A protein surface that mixes hydrophobic and charged side chains sets a binder two tasks: covering the nonpolar groups, and compensating any polar group that it cuts off from water. The site examined here, formed by helices and loops of a phosphoribosyltransferase domain-containing protein from Marinilactibacillus, posed this problem to a nanobody (VHH). All structures were modelled, and every effect on binding was a computational judgement of the predicted interface rather than a measurement.

Target sequence: MNKCVWCKREIITNFSISQLLTFTKIEPRVVCGTCALKFDTIKLDLCCPKCHRKQLDKSICQDCMNWQKIYPDYPFSHYALYSYDEFGKEWMERFKFTGDIRVAKMVADSLAKVISGYKAIDMIIPIPISKKSFARRGFNQTEILLKTAGVSFIQVLENKSIESNQASKNRRERLETVQPFSIKKEMKPKLCNKNVMIIDDVYTTGRTILFAVECVLAAGARNVKTLSLFR

Starting nanobody: QVQLVESGGGLVQPGGSLRLSCAASGRTSSFSFINWVRQPPGKGLEWVSGIFLHSGTKTYADSVEGRFTIIRDNDKKMVYLQMTSLKTEDTAVYYCAKGFGVGNIETFTYEGQGTQVTVSS

Modelled complex:
Amino acid sequence: MNKCVWCKREIITNFSISQLLTFTKIEPRVVCGTCALKFDTIKLDLCCPKCHRKQLDKSICQDCMNWQKIYPDYPFSHYALYSYDEFGKEWMERFKFTGDIRVAKMVADSLAKVISGYKAIDMIIPIPISKKSFARRGFNQTEILLKTAGVSFIQVLENKSIESNQASKNRRERLETVQPFSIKKEMKPKLCNKNVMIIDDVYTTGRTILFAVECVLAAGARNVKTLSLFR
Amino acid sequence: QVQLVESGGGLVQPGGSLRLSCAASGRTSSFSFINWVRQPPGKGLEWVSGIFLHSGTKTYADSVEGRFTIIRDNDKKMVYLQMTSLKTEDTAVYYCAKGFGVGNIETFTYEGQGTQVTVSS
Repeated sequence: MNKCVWCKREIITNFSISQLLTFTKIEPRVVCGTCALKFDTIKLDLCCPKCHRKQLDKSICQDCMNWQKIYPDYPFSHYALYSYDEFGKEWMERFKFTGDIRVAKMVADSLAKVISGYKAIDMIIPIPISKKSFARRGFNQTEILLKTAGVSFIQVLENKSIESNQASKNRRERLETVQPFSIKKEMKPKLCNKNVMIIDDVYTTGRTILFAVECVLAAGARNVKTLSLFR
Repeated sequence: QVQLVESGGGLVQPGGSLRLSCAASGRTSSFSFINWVRQPPGKGLEWVSGIFLHSGTKTYADSVEGRFTIIRDNDKKMVYLQMTSLKTEDTAVYYCAKGFGVGNIETFTYEGQGTQVTVSS
């Protein structure tokens, strides 16, 4: 008896005659059709082409125009699967803070499919979880997404110490301009001349991903693609 | 368009110090990743250091870490390389260049003639 990982209602499975006659391995469904449709898939003709912000047209959004001024030589491009709407926020709350990691299965196949569409990616790099968040939650949410999707990854980034930020403890504005990441020393040589993908769960302003991009480029990566579940 | 012009090279004894300058013209403080790249006599290009002008995020080659400091001054449109504890191996023409991916330094944009640093006793 298969129940939806989200709504817990029974999943009705219909097999085609060809599936029964070919003895094809049948993967059990873990998400009902109703819950699968709750994700707001971003339409490529109705989003910002640079960051996938949902909008009424394909124009470059103001956040991306502002980033272009800061990084005129970097061809910034970000892929997001879903709009971060009310369901997306509810899903994230259950995944990250309630700790129901089984709901990662709702997006795993879509995530794997999108990643497989990229050619010549040498390394997949999740955004690291802070020590404080790990102590509270017990897992890195982005690593769980990748594991559930069957995608190999390498943790290359680490968060800087909270103690290094105490001298600049004035307000959010100072913290938002300070680089929060560093490259693990042993991983720096492995990045040289590599095509890498950085993955996060949610893209809001782009600041977190951009700081990670800076670290990876500074360590010698050839090309950096970025991806998130939500925008 | 940004043009990067290097200056500040010279002759110095081992253990000495020297400060290189990279002047950026035609653009504000928002150009992206500025690098120092050097070419030792008879050798290829070698990446030395880089800095993101927006964030101040900086990085160094292992051979110079702890001895060289890359510094930005966005108001003056300048990037500096403060070199200390110089060794004869640091003898090279030093270039200021913009680009990403230190594994691709041949593809960086080099607009100046470079500045000669000679470390000799």

Residues were numbered sequentially along each chain, not by an antibody scheme. Each mutant was made from, and compared with, the best design up to that point, termed the parent sequence.

## Mutant S32K/F52H

The predicted effect of S32K/F52H on binding was strongly negative. Binder Ser32 had rested against target Tyr71, and binder Phe52 against target Tyr71, Glu214 and Leu217, but the mutant could not be placed reliably. Either the long, charged lysine or the smaller, more polar histidine may have disturbed this packing. Neither swap was kept.

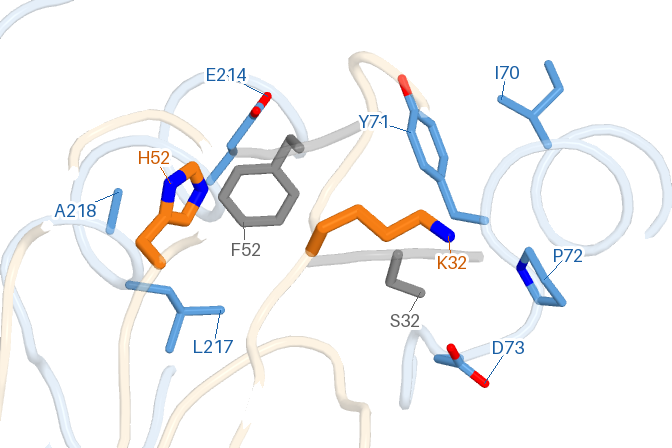
S32K/F52H is shown near target Tyr71, Glu214 and Leu217, with old side chains gray, new ones orange and target residues blue. Each close-up shows one of several predicted models, with close polar atoms joined by dashes; the text counts only contacts that most of the models share.

## Mutant F31G/G101N

For F31G/G101N, the computed verdict was a gain. Binder position 31 traded a marginal contact with target Pro72 for equally light ones with Ile70 and Tyr71, while Asn101 grazed target Gly220, Ala221 and Arg222. Binder Ser32 lost its packing against target Tyr71. These contacts did not explain the gain, and the swaps entered the parent sequence together.

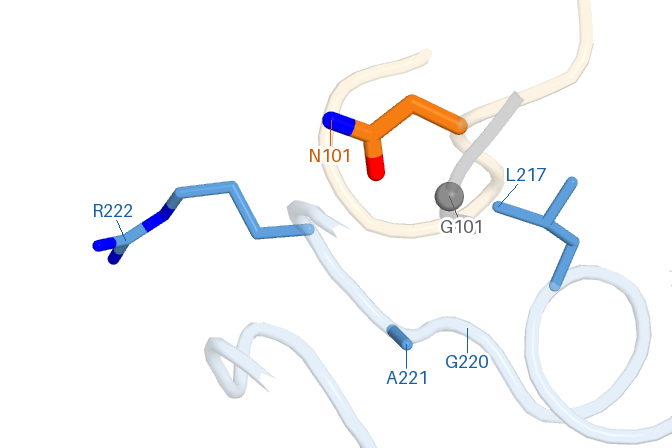
G101N is shown beside target Leu217, Gly220, Ala221 and Arg222.

## Mutant F100K/N101Q

With F100K/N101Q, predicted binding fell sharply. Binder Phe100 had lain against target Asp73, Tyr74, Pro75 and Leu217, whereas Asn101 was peripheral. The mutant had no dependable binding mode and was set aside. Loss of the aromatic ring seemed the likelier cause, although the swaps were not separated.

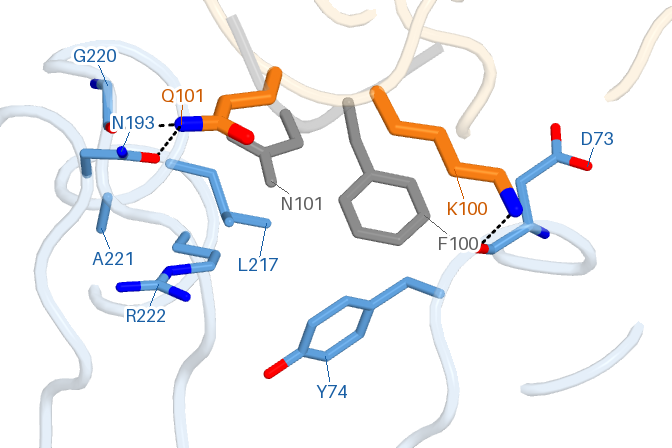
F100K/N101Q is shown with target Asp73, Tyr74, Leu217 and Arg222.

## Mutant F100Y

F100Y had a positive effect on predicted binding. Tyrosine preserved the ring's contacts with target Asp73, Tyr74 and Leu217, though not with Pro75. Its hydroxyl may have suited the polar groups of this loop, but it formed no evident hydrogen bond in this model. Tyr100 joined the parent sequence.

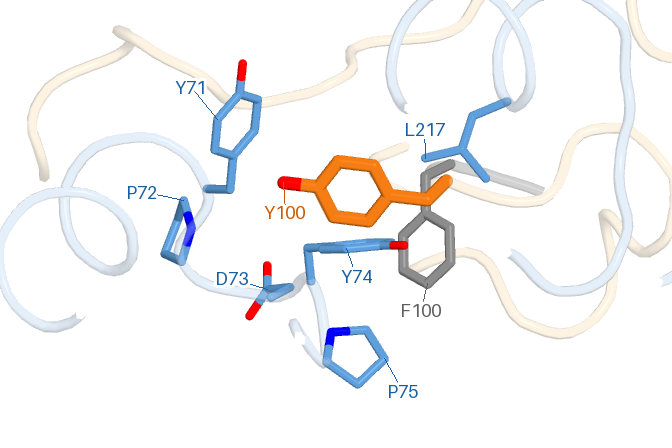
F100Y is shown against target Tyr71 to Pro75 and Leu217.

## Mutant F52E

The computed verdict on F52E was a large loss. Binder Phe52 had covered target Glu214 and Leu217, and without it no reliable complex emerged. Glutamate presumably removed hydrophobic cover from the leucine while bringing a negative charge close to another carboxylate. Phe52 was retained.

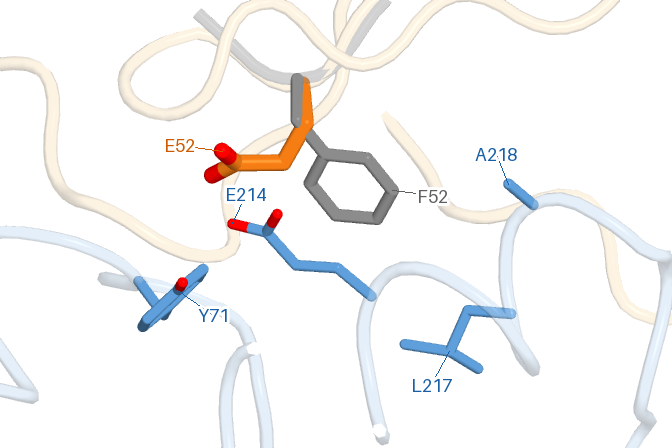
F52E is overlaid on the parent's pose, near target Tyr71, Glu214 and Leu217.

## Mutant S32G/E106G

Predicted binding rose greatly with S32G/E106G. Like the serine before it, binder Gly32 made a main-chain hydrogen bond to the backbone of target Ile70, and position 106 had no persistent target contact in either form. The backbone hydrogen bonds from binder Gly31 to target Ile70 and from binder Tyr60 to target Lys188 disappeared, as did the salt bridge between binder Lys98 and target Asp73.

The contacts therefore did not account for the improvement. Glycine may have eased the loop's conformation, or removing a charge may have helped indirectly. Both swaps were carried forward.

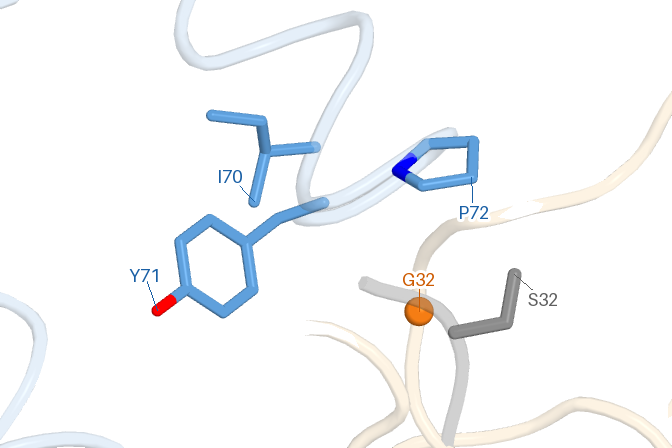
S32G is shown beside target Ile70, Tyr71 and Pro72.

## Mutant G31S/G32D

The modelled effect of G31S/G32D was strongly negative. Binder Asp32 lacked the backbone bond to target Ile70, and Ser31 only brushed target Pro72. Binder Tyr100, which in the parent sequence now lay against target Tyr71 and hydrogen-bonded to the Pro72 backbone, lost both interactions and met Asp73 instead. Binder Tyr60 regained its bond to target Lys188. The added side chains may thus have shifted the binder on the target loop, and the glycines were kept.

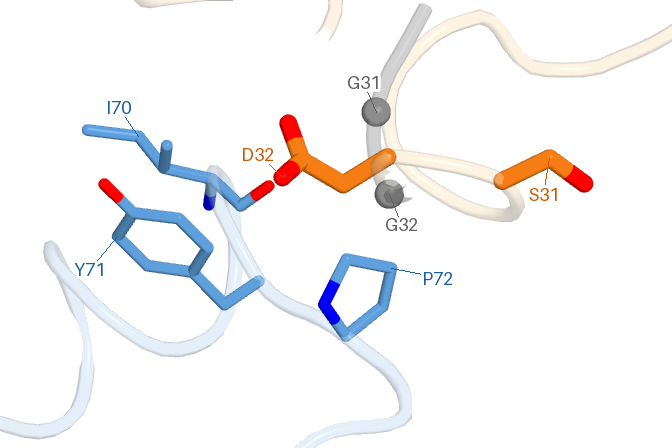
G31S/G32D is shown near target Ile70, Tyr71 and Pro72, with the parent superimposed on the mutant's pose.

## Mutant H54Y

For H54Y, the computed verdict was neutral. Tyrosine maintained the histidine's contacts with target Ile70 and Phe211 and also reached Trp67 and Thr177. The position apparently had room for a larger ring, but the wider contact brought no clear benefit, so His54 stayed.

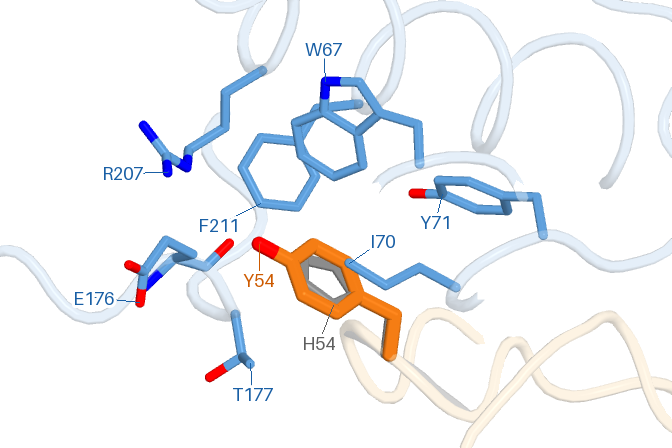
H54Y is shown among target Trp67, Ile70, Thr177 and Phe211.

## Mutant G31A

With G31A, predicted binding stayed about level. Binder Gly31 had only skimmed target Lys69, Ile70 and Pro72, whereas alanine settled against Ile70 and Pro72. Binder Tyr100 also gained packing on that proline. A methyl group thus seemed tolerated without being useful, and the parent sequence was unchanged.

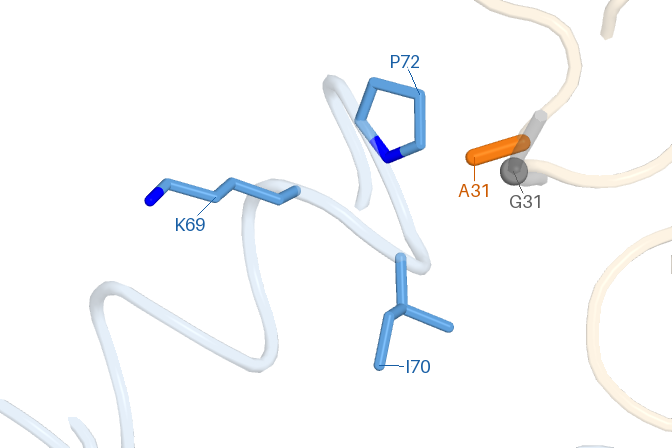
G31A is shown beside target Lys69, Ile70 and Pro72.

## Mutant S55N/V102Y

S55N/V102Y had a strongly negative effect on predicted binding. Binder Ser55 had sat against target Phe211 and hydrogen-bonded to Glu214, while binder Val102 lightly touched target Leu217 and Gly220. The mutant's placement was uncertain. Asparagine may have been too long to preserve the serine's bond, or tyrosine too bulky for its position, and both were dropped.

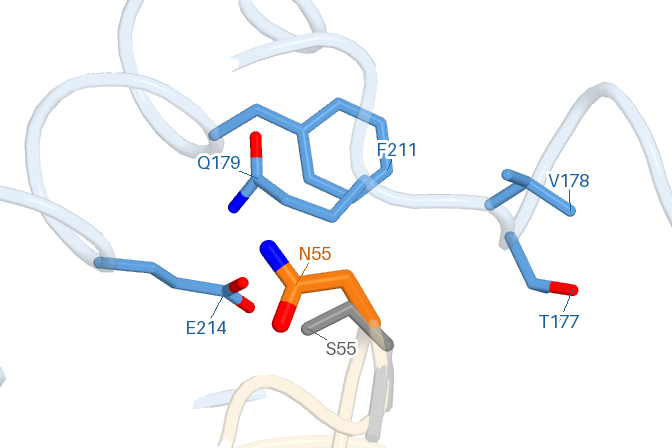
S55N is overlaid on the parent's pose, near target Gln179, Phe211 and Glu214.

## Mutant Y100H

The computed verdict on Y100H was a large loss. Histidine contacted target Asp73, Tyr74, Pro75 and Leu217 and bonded to the Asp73 backbone, and binder Val102 gained packing against target Gly220. These interactions apparently could not replace the tyrosine's contact with target Tyr71 and its bond to the Pro72 backbone, perhaps because the smaller ring lacked the reach. The swap was not kept.

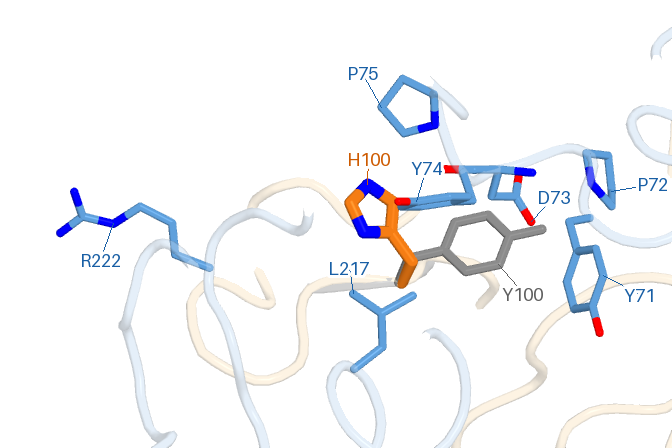
Y100H is shown against target Tyr71 to Pro75 and Leu217.

## Mutant Y100M

Predicted binding dropped steeply with Y100M. Methionine still met target Tyr74 and Leu217 and added Asp73, but lost the Tyr71 contact and the bond to Pro72. A flexible hydrophobic chain seemed a poor substitute for a rigid ring bearing a hydroxyl, and the parent sequence stood.

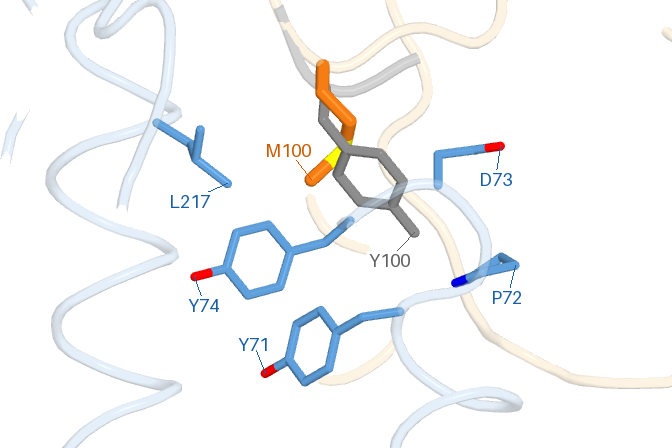
Y100M is shown with target Tyr71 to Tyr74 and Leu217.

## Mutant G32K/F52V

The predicted effect of G32K/F52V was strongly negative. Binder Gly32 had bonded to the backbone of target Ile70, and binder Phe52 had spanned target Tyr71, Glu214 and Leu217. The mutant gave no trustworthy complex and was discarded. Valine was plausibly too short to span that surface, and lysine may have distorted the binder loop, but their contributions could not be distinguished.

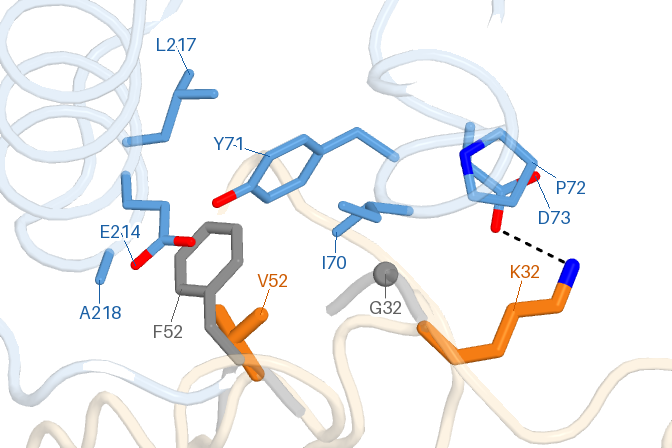
G32K/F52V is shown near target Ile70, Tyr71, Glu214 and Leu217.

## Mutant Y100L

For Y100L, the computed verdict was a large loss. Like methionine, leucine lay against target Asp73, Tyr74 and Leu217 without the tyrosine's interactions with Tyr71 and Pro72. This again suggested that hydrophobicity alone was insufficient, and Tyr100 remained.

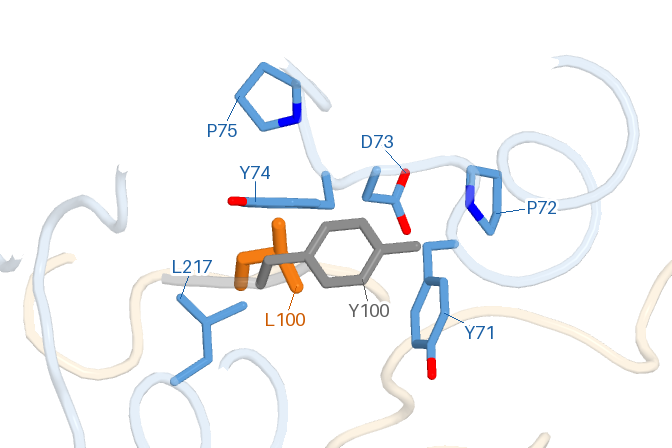
Y100L is shown against target Tyr71 to Pro75 and Leu217.

## Mutant G31T/T57R

With G31T/T57R, predicted binding declined sharply. Binder Gly31 had made only glancing contacts, but Thr57 had hydrogen-bonded to target Gln179 and Glu214. The mutant could not be positioned with confidence and was not kept. Although opposite in charge to Glu214, arginine may have been too long to replace a compact hydroxyl group, and the branched threonine at position 31 may also have contributed.

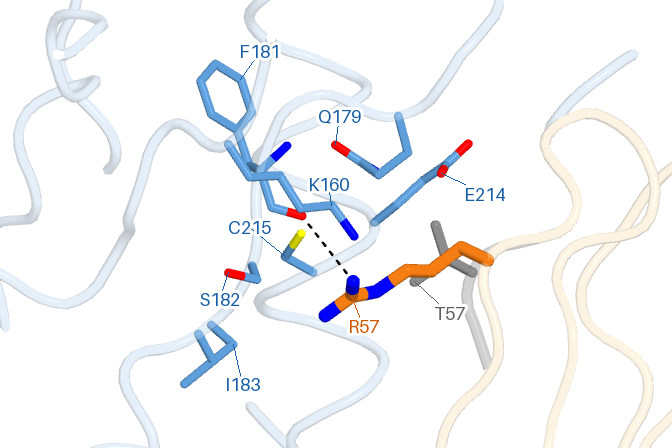
T57R is overlaid on the parent's pose, near target Gln179, Phe181 and Glu214.

## The resulting design

The best design overall carried F31G/S32G/F100Y/G101N/E106G. It was predicted to bind far better than the starting nanobody, and its interface was modelled with confidence.

Final sequence: QVQLVESGGGLVQPGGSLRLSCAASGRTSSGGFINWVRQPPGKGLEWVSGIFLHSGTKTYADSVEGRFTIIRDNDKKMVYLQMTSLKTEDTAVYYCAKGYNVGNIGTFTYEGQGTQVTVSS

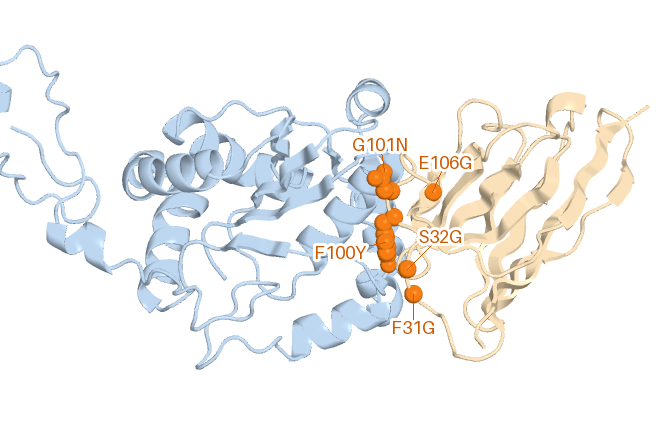
The whole complex is shown with the target pale blue, the binder pale orange and side chains that differ from the start as orange spheres.

The predictions favored a binder with two aromatic anchors. Phe52 covered target Tyr71, Glu214 and Leu217, while Tyr100 lay against target Tyr71, Tyr74 and Leu217 and bonded to the Pro72 backbone. Small hydroxyl residues supplied polar contacts, with binder Ser55 and Thr57 engaging target Glu214 and binder Thr59 the backbone of target Ala218, although none was varied alone. Beside target Ile70, the models favored glycine at binder position 32, whose apparent benefit was never separated from that of E106G. They accepted glycine or alanine at position 31 and histidine or tyrosine at position 54.

The predictions argued most clearly against an acidic residue at binder position 52 and against histidine or aliphatic chains at position 100. Less directly, the paired swaps cautioned against charge at position 32, smaller residues at position 52, and longer side chains at positions 55 and 57.